The target is an aminotransferase class I/II-fold pyridoxal phosphate-dependent enzyme from Achromobacter.

Target sequence: MPRNQAFQRRRDDCLDALNAIEGIHCRTPEGAFYLFPSCEGLIGRTTPQGRVLKSDVHVSQFFLEAAHVAVVPGSAFGAEGYFRISFATSDERLAQACKRLRDTCDTLD

Starting antibody Fv, numbered sequentially along each chain: VH: QVQLKESGPGLVAPSQSLSITCTVSGFPLTGYLIHWVRQPPGKGLEWLGVIGNGIPLEYNSALMSRLSINRDNSKSQVFLKLNSLQTDDTAIYYCAREDDEDGILLDYWGQGTLVTVSA VL: DIQMTQSPASLSASVGETVTITCRASENIDFFVAWYQHKQGKSPQLLVYNADDLAEGVPSRFSGSGSGTQFSLKINSLQPEDFGSYYCQHLDTPIVTFGGGTKLEIK

The two are predicted to dock like this:
């Protein structure tokens, strides 16, 4: 069905974009509307404002404040060091979200 | 069997605080997001906020200064607290579970509890 | 934030008629719309998700359609138990947005 093919392509594009970000690693998910990337590689890094990212909660707050991308910290599901991002949105919104996340992560030292 | 049940005070005076408990069963609370929704008399559904595993994730911006959501996993309970009550906080309050497998929706709801804010 | 504009706000129809309720999103949300029925004294009940997928146990006279910014809920051969309120909903994680609702009254 065309919806399923387009949705899988959208998922795969987002997965590739996230894995291209230093400090983020994401496995191919099995059938969910979400990706569950690891942000362990971002923990310990410092934002342009001088704040140290000490947890997936801090990473998620940073993504919201600096990238304007809302994600759910993995700690909300008992999966520390991860975050949940939805690809159940339009192609245009998802592409912009992935770009903003990359640009924002590039500001970390 | 998935179940959610709200328990609240019924009648509360203005300027006081409202506390509602959502008790869940039939699923592991720690693995799910729980939302709060209310319906004032004669009006539509109004989303209030959402909590994960002990972490409030987001509140309705119009209410966030007065609203807090917490949970106690050992009791399988989620709590809503709304401070500085006004009469327009009168509503039926619901808790609901977020499903992420079948299209990102609220799949199970509690029966609701009526809270009336009146002098 | 995404806004969901639902119409009509109220609707009267006779048993056996077909009715359609519409919902417009302020921006493209693909097919990520759910529809709920809310009868007085009961909790909201899921009818349709992903715009056109019927929830388990829901009578086949209910159907959903649409994509992008325009969505519809259709009730064929209206029954007396169908009166109540209907809401469209979008979950833009973690924020839930409901339409303003449609009150369906049976003549």
């Amino acid at each position: 069905m065309p919806r399923n093919q387009a949705f899988q392509r959208r998922r795969d594009d987002c997965l590739d974009a996230l894995n291209a970000i230093e400090g983020i690693h994401c496995r191919t998910p099995e059938g969910a509307f979400y990706l569950f990337p690891s942000c362990e590689g971002l923990i310990g890094r410092t934002t342009p404002q001088g704040r140290v990212l000490k947890s997936d909660v801090h990473v998620s707050q940073f993504f919201l404040e600096a990238a304007h991308v809302a994600v759910v910290p993995g700690s909300a599901f008992g999966a520390e060091g991860y975050f949940r991002i939805s690809f159940a949105t339009s192609d245009e919104r998802l592409a912009q979200a992935c770009k903003r996340l990359r640009d924002t992560c590039d500001t970390l030292d | 069997q998935v179940q959610l049940k709200e328990s609240g005070p019924g009648l509360v005076a203005p300027s006081q605080s409202l506390s509602i408990t959502c008790t869940v069963s039939g699923f592991p609370l720690t693995g799910y997001l729980i939302h709060w929704v209310r319906q004032p008399p004669g009006k539509g559904l109004e989303w209030l906020g959402v909590i994960g595993n002990g972490i409030p994730l987001e509140y309705n911006s119009a209410l966030m200064s007065r609203l807090s959501i917490n949970r106690d996993n050992s009791k399988s309970q989620v709590f809503l607290k709304l401070n500085s009550l006004q009469t327009d906080d009168t509503a039926i309050y619901y808790c609901a579970r977020e499903d992420d497998e079948d299209g990102i929706l609220l799949d199970y709801w509690g029966q609701g509890t009526l809270v009336t804010v009146s002098a | 934030d995404i806004q969901m504009t639902q119409s009509p706000a109220s609707l009267s129809a006779s048993v056996g008629e077909t009715v359609t309720i519409t919902c417009r999103a302020s921006e493209n949300i693909d097919f990520f719309v759910a529809w709920y029925q809310h009868k007085q004294g009961k909790s909201p009940q899921l009818l349709v998700y992903n715009a056109d997928d019927l929830a388990e146990g829901v009578p086949s006279r209910f159907s959903g359609s649409g994509s992008g910014t325009q969505f519809s809920l259709k009730i064929n051969s209206l029954q007396p138990e169908d009166f109540g309120s209907y809401y469209c909903q979008h979950l833009d994680t973690p924020i839930v947005t409901f339409g303003g609702g449609t009150k369906l009254e049976i003549k």

All structures and binding outcomes here are computer predictions, not measurements.

Putting VH Gly103→Arg and VL Asp30→Tyr into the starting design made predicted affinity fall sharply. VL Asp30, in CDR-L1, had formed a salt bridge with target Arg10, while VH Gly103, in CDR-H3, had only grazed target Phe33. The variant had no reliable pose to inspect, but tyrosine lacks the charge for that bridge, and arginine may have been too bulky for the glycine's place.

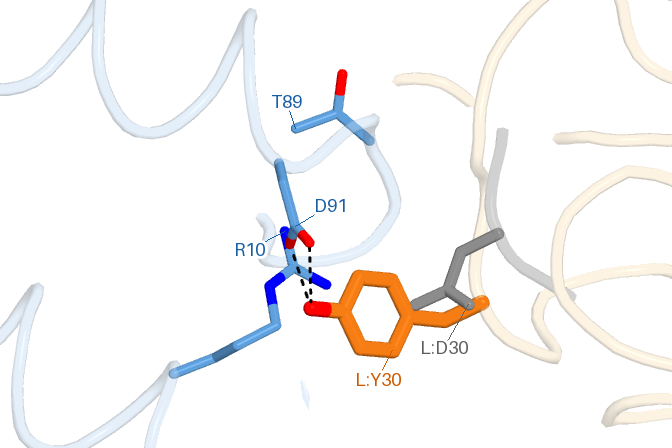
VL Asp30→Tyr near target Arg10, Thr89 and Asp91, with the old side chain in gray, the new one in orange and target residues in blue. Only one of the repeated predictions is pictured each time, with dashes for its possible hydrogen bonds; the text goes by what most predictions agree on, which may be fewer bonds.

The next change, VH Leu57→Phe with VL Phe31→Leu, left the modelled hold on the target much looser. VH Leu57, in CDR-H2, had rested against target Val72, Pro73 and Ala76, and VL Phe31 against target Arg3 and Phe7. No clear binding mode emerged. Both positions stayed hydrophobic, which suggests that size and shape mattered at one or both.

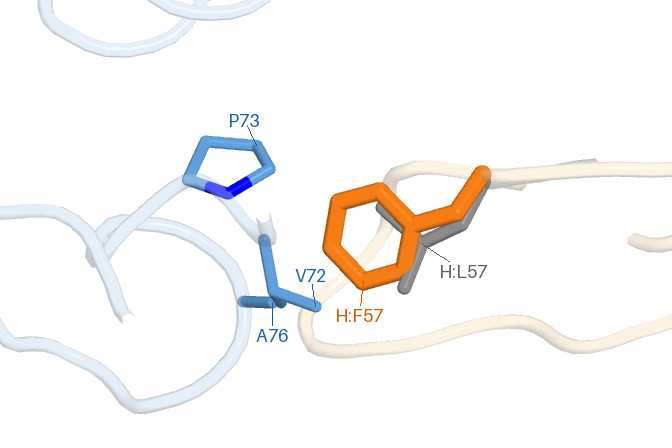
VH Leu57→Phe beside target Val72, Pro73 and Ala76.

In the variant with VH Glu98→Arg and VH Gly103→Pro, the predicted interaction was greatly weakened. Glu98 had paired with target Arg84, so the replacement would have set one positive charge against another. Proline may also have denied CDR-H3 a backbone shape that glycine allowed. With the pose uncertain, both explanations remained inferences.

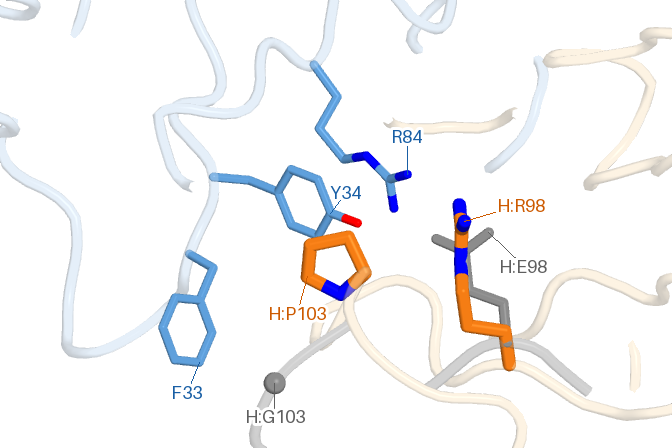
VH Gly103→Pro and VH Glu98→Arg, laid onto the earlier design's pose, with target Phe33, Tyr34 and Arg84.

Further along CDR-H3, VH Ile104→Arg with VH Leu105→Thr weakened predicted affinity. Ile104 had only brushed target Tyr34 and Ala88, and Leu105 had made no consistent contact, so lost contacts explain little. The variant could not be placed with confidence. Perhaps these hydrophobic residues had supported the loop itself.

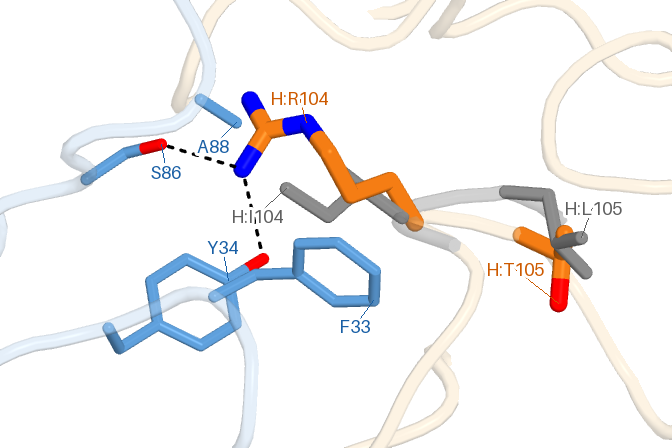
VH Ile104→Arg and VH Leu105→Thr with target Phe33, Tyr34, Ser86 and Ala88.

When it came to VL Phe32→Met and VL Thr93→Trp, predicted binding got worse, and no dependable pose was found. VL Phe32 had nestled among target Phe7, Phe33, Ala88 and Thr89, where a flexible methionine might replace a flat ring poorly. Thr93, in CDR-L3, had lain at the edge of contact with target Tyr34, Ala70, Val72 and Arg84, possibly leaving too little room for tryptophan.

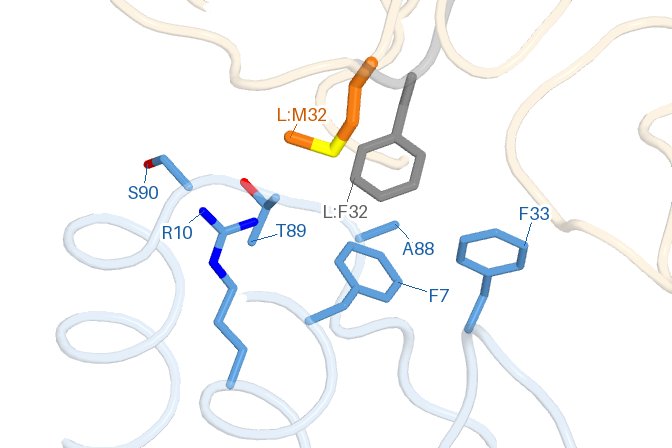
VL Phe32→Met among target Phe7, Arg10, Phe33, Ala88, Thr89 and Ser90.

Following VH Asp100→Phe and VL Thr93→Val, the complex showed essentially unchanged predicted binding. Both original residues had been marginal contacts. Now VH Phe100 leaned on target Phe77, VL Val93 met target Tyr34 and Ser86, and VH Asp102 settled against target Phe33. The extra packing brought no clear benefit, and the starting design remained the best design so far.

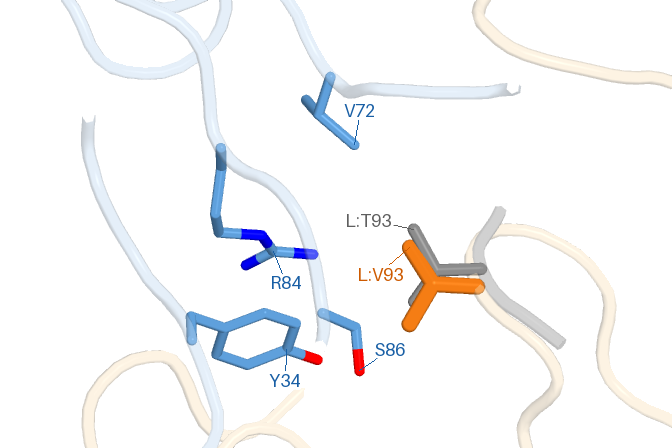
VL Thr93→Val near target Tyr34, Val72, Arg84 and Ser86.

With VH Leu57→Ile and VL Asp92→Phe in the binder, predicted affinity dropped steeply. VL Asp92 had made a salt bridge to target Arg93, which phenylalanine could not maintain. Isoleucine branches closer to the backbone than leucine and may have fitted less well against target Val72, Pro73 and Ala76. The pose was too uncertain to show what either did.

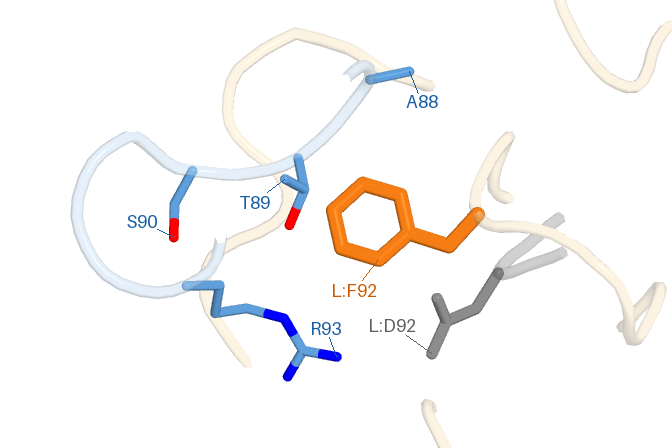
VL Asp92→Phe beside target Ala88, Thr89, Ser90 and Arg93.

Changing VH Asp100→Thr and VH Glu101→Arg made the modelled hold neither tighter nor looser. Position 100 still only skimmed target Tyr34 and Arg84, now along with Phe77. Arg101 grazed target Gly31, Ala32 and Phe33, where glutamate had grazed Phe33. Even a charge reversal was tolerated, probably because neither position was closely engaged. The pair was not kept.

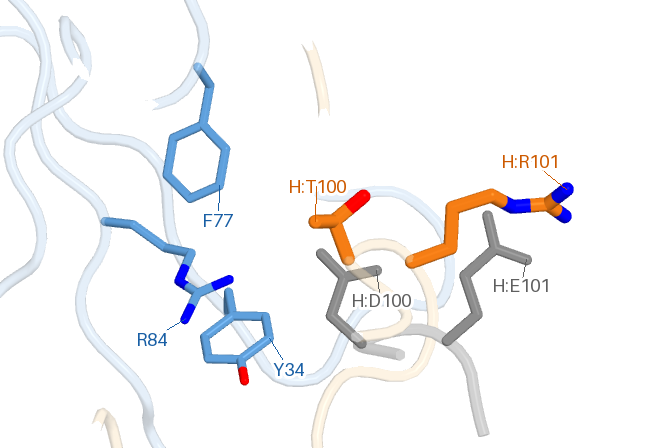
VH Asp100→Thr and VH Glu101→Arg with target Tyr34, Phe77 and Arg84.

In the variant carrying VH Thr30→Leu and VH Asn53→Gly, the predicted interaction was strengthened. Thr30, in CDR-H1, had hardly reached target Ala76 and Phe77, whereas the longer leucine lay against target Gly78. Gly53 gave up asparagine's packing on target Ala76 but kept the hydrogen bond between their backbones, which needs no side chain. Leucine's reach was a plausible source of the gain, though it was not tested alone. This became the best design so far.

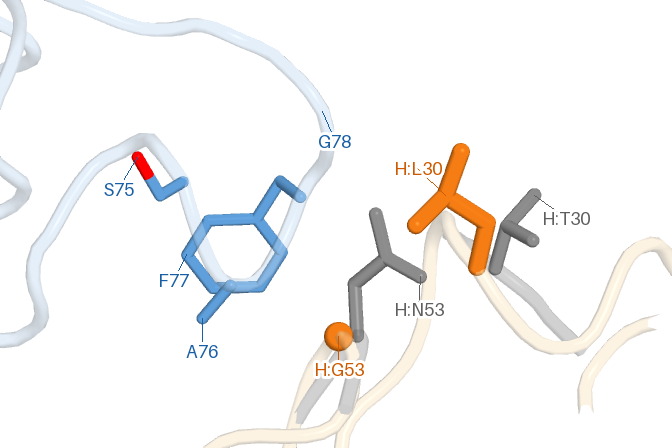
VH Asn53→Gly and VH Thr30→Leu along target Ser75, Ala76, Phe77 and Gly78.

On that new background, VH Leu30→Thr with VH Glu98→Asp lowered predicted affinity. Threonine retreated to a faint touch on target Gly78 and its neighbors. Glu98 had held a salt bridge to target Arg84 and a hydrogen bond to target Tyr34, but aspartate, one carbon shorter, made no lasting contact. VL Thr93 picked up packing and a hydrogen bond with Tyr34, apparently too little to compensate. Both replacements shortened a side chain, and either could have caused the decline.

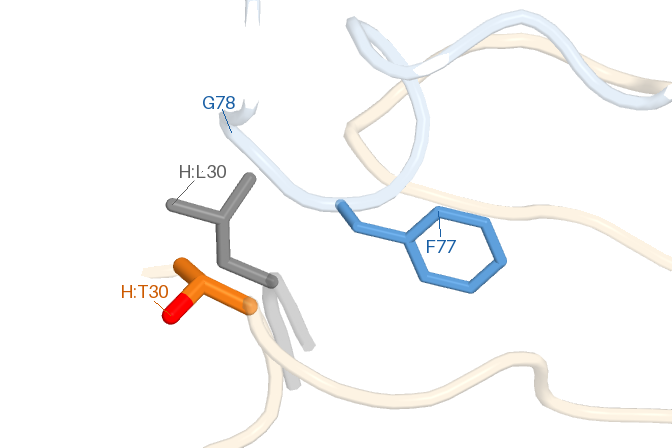
VH Leu30→Thr near target Phe77 and Gly78.

As for VH Ile55→Leu and VL Asp52→Glu, predicted binding got better. VH residue 55 moved from target Ser75 and Ala76 to the more hydrophobic Val57 and Pro73, which may have suited leucine. Elsewhere, VH Asp102 gained contact with target Phe33, and VH Leu57 lost target Val72. In CDR-L2, Asp52's salt bridge with target Arg3 gave way to a glancing contact from glutamate, so the contacts only partly explain the gain. Both replacements were carried forward.

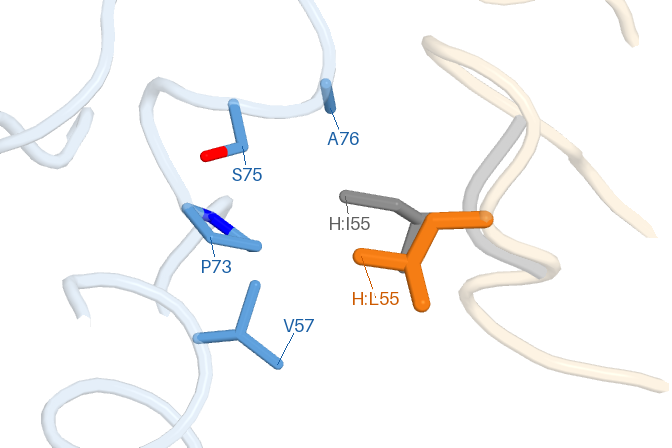
VH Ile55→Leu with target Val57, Pro73, Ser75 and Ala76.

After VL Glu52→Gln and VL Asp92→Thr, the complex showed severely impaired predicted binding and no trustworthy pose. Each replacement removed a negative charge near a target arginine. Glu52 had been only loosely associated with Arg3, but Asp92 had been salt-bridged to Arg93. This was another setback involving Asp92, which pointed to that bridge, although it was again changed with a partner.

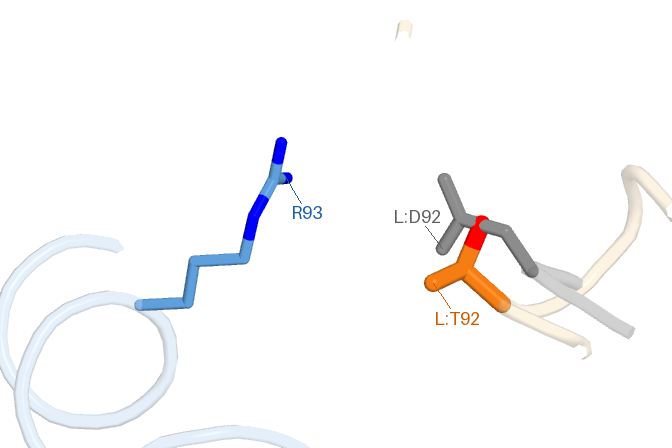
VL Asp92→Thr beside target Arg93.

Introducing VH Gly53→Asn and VL Pro94→Tyr raised predicted affinity. The restored asparagine regained its packing on target Ala76 and kept the backbone hydrogen bond. VL Pro94 had scarcely met target Ala70, while tyrosine's larger ring covered both Ala70 and Val72. Next door, VL Thr93 gained contact with target Ala70 and Val71 and a backbone hydrogen bond with target Arg84. CDR-L3 seemed to have seated more closely, and this variant became the best design so far.

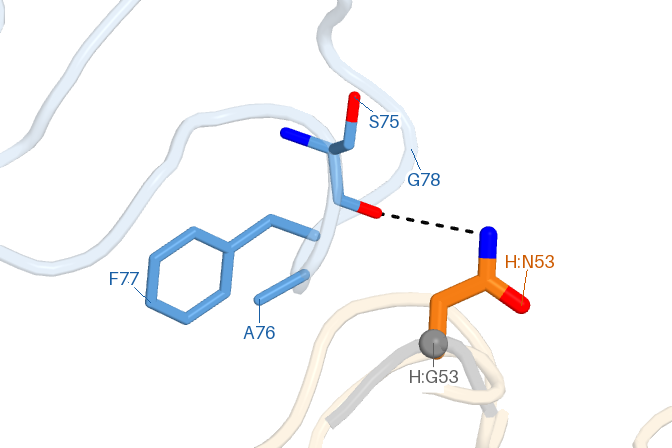
VH Gly53→Asn along target Ser75, Ala76, Phe77 and Gly78.

The change to VH Tyr32→Val and VH Gly52→Asp loosened the modelled hold considerably. Tyr32 had only brushed target Phe77, and Gly52 target Ala76. Such light contacts do not account for the result, and the variant's pose was unresolved. Aspartate may have crowded a spot that suited glycine, or the tyrosine may have braced CDR-H1.

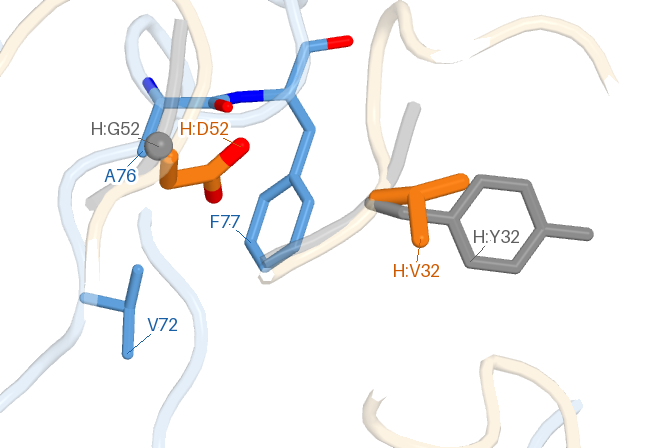
VH Gly52→Asp and VH Tyr32→Val, laid onto the earlier design's pose, with target Val72, Ala76 and Phe77.

In the VH Leu30→Ile and VL Phe32→Leu variant, the predicted interaction was much weaker. Isoleucine, branched near the backbone like threonine, lost the firm contact with target Gly78. VL Leu32 still reached target Phe33 and Ala88 but no longer Phe7 or Thr89. Together with the earlier methionine variant, this suggested that the site needed the breadth of an aromatic ring.

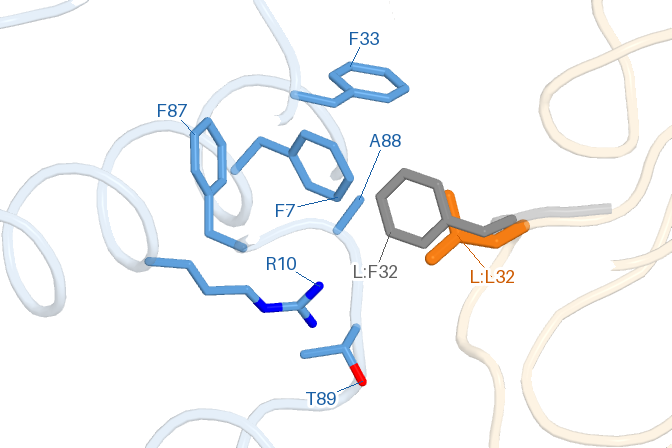
VL Phe32→Leu among target Phe7, Arg10, Phe33, Phe87, Ala88 and Thr89.

Pairing VH Leu33→Ile with VL Phe31→Trp also cut predicted affinity heavily. VH Leu33 had spanned target Val72 and Phe77, but isoleucine kept only Phe77. VL Trp31 retained target Arg3 and Phe7 while losing Phe33. Variants with a smaller and a larger residue at VL 31 had now both fared poorly, consistent with a close fit for phenylalanine, though neither isolated it.

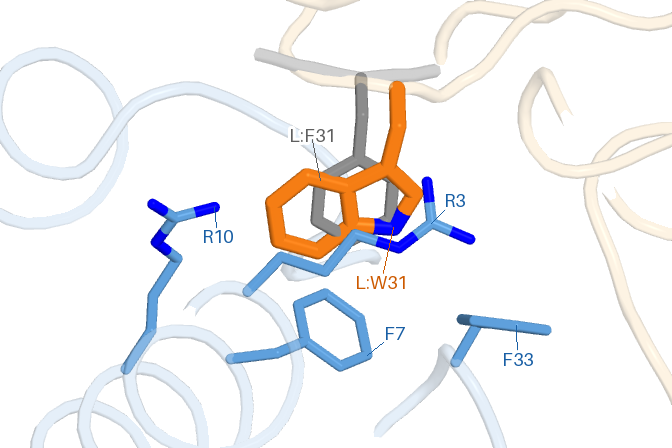
VL Phe31→Trp with target Arg3, Phe7, Arg10 and Phe33.

With VH Gly52→Leu and VH Asp102→Ile, predicted binding got far worse. Ile102 lay against target Phe33 as aspartate had, and Leu52 grazed target Val71 and Val72 instead of Ala76, but the whole pose shifted. VH Leu33 lost target Phe77, VH Leu57 lost target Pro73, and VH Asn53 lost its backbone hydrogen bond to target Ala76. The gain was a contact between VL Ile2 and target Arg93. As with the earlier aspartate, a lack of room at VH 52 was a plausible cause.

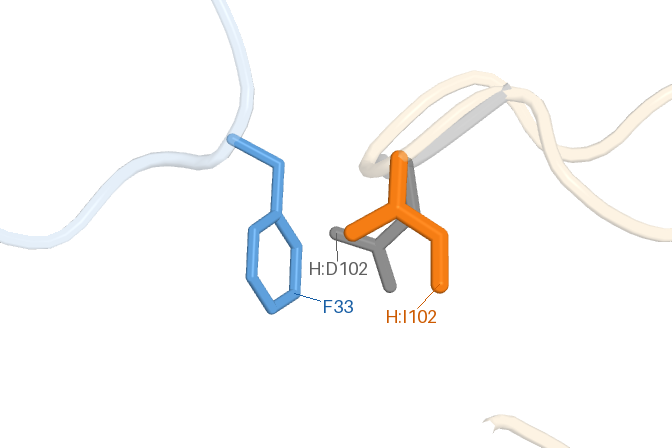
VH Asp102→Ile beside target Phe33, with the old binder laid onto the new pose.

The best design overall was the one that gained VL Tyr94. It differed from the start by VH Thr30→Leu, VH Ile55→Leu, VL Asp52→Glu and VL Pro94→Tyr, with VH Asn53 back in place. Its predicted binding was far better than the starting design's, and its interface was modelled with confidence.

Final sequence: VH: QVQLKESGPGLVAPSQSLSITCTVSGFPLLGYLIHWVRQPPGKGLEWLGVIGNGLPLEYNSALMSRLSINRDNSKSQVFLKLNSLQTDDTAIYYCAREDDEDGILLDYWGQGTLVTVSA VL: DIQMTQSPASLSASVGETVTITCRASENIDFFVAWYQHKQGKSPQLLVYNAEDLAEGVPSRFSGSGSGTQFSLKINSLQPEDFGSYYCQHLDTYIVTFGGGTKLEIK

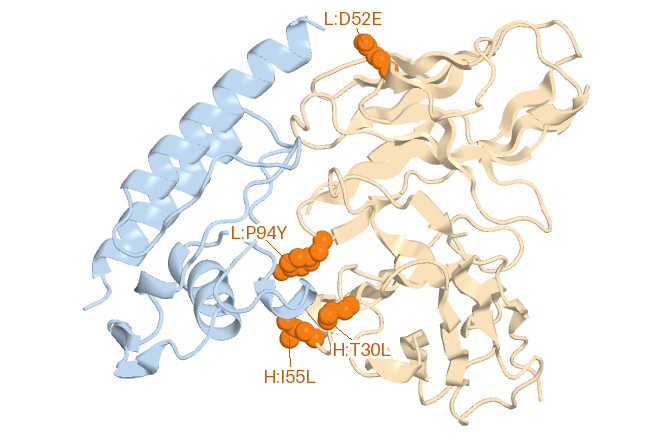
The whole final complex, with the target in pale blue, the binder in pale orange and side chains that differ from the start as orange spheres.

Against this target, the predictions favored acidic side chains facing its arginines: VL Asp30 for Arg10, VL Asp92 for Arg93, and VH Glu98, with its longer reach, for Arg84. In the final model, VL Glu52 and Asp53 also formed salt bridges with target Arg3. Between those charges, the predictions favored phenylalanine at VL 31 and 32 against target Phe7 and Phe33, with VH Asp102 and Ile104 also meeting Phe33.

Along the target stretch from Ala70 to Gly78, they favored well-fitted packing: leucines at VH 30, 33, 55 and 57, tyrosine at VL 94 beside a small Thr93, and a backbone hydrogen bond from VH 53 to target Ala76. VH 100 and 101 appeared tolerant of change.

Since replacements came in pairs, each preference is an inference. Still, the predictions argued against removing or reversing the bridging charges, replacing the glycines at VH 52 and 103, resizing the CDR-L1 rings, or treating isoleucine as interchangeable with leucine.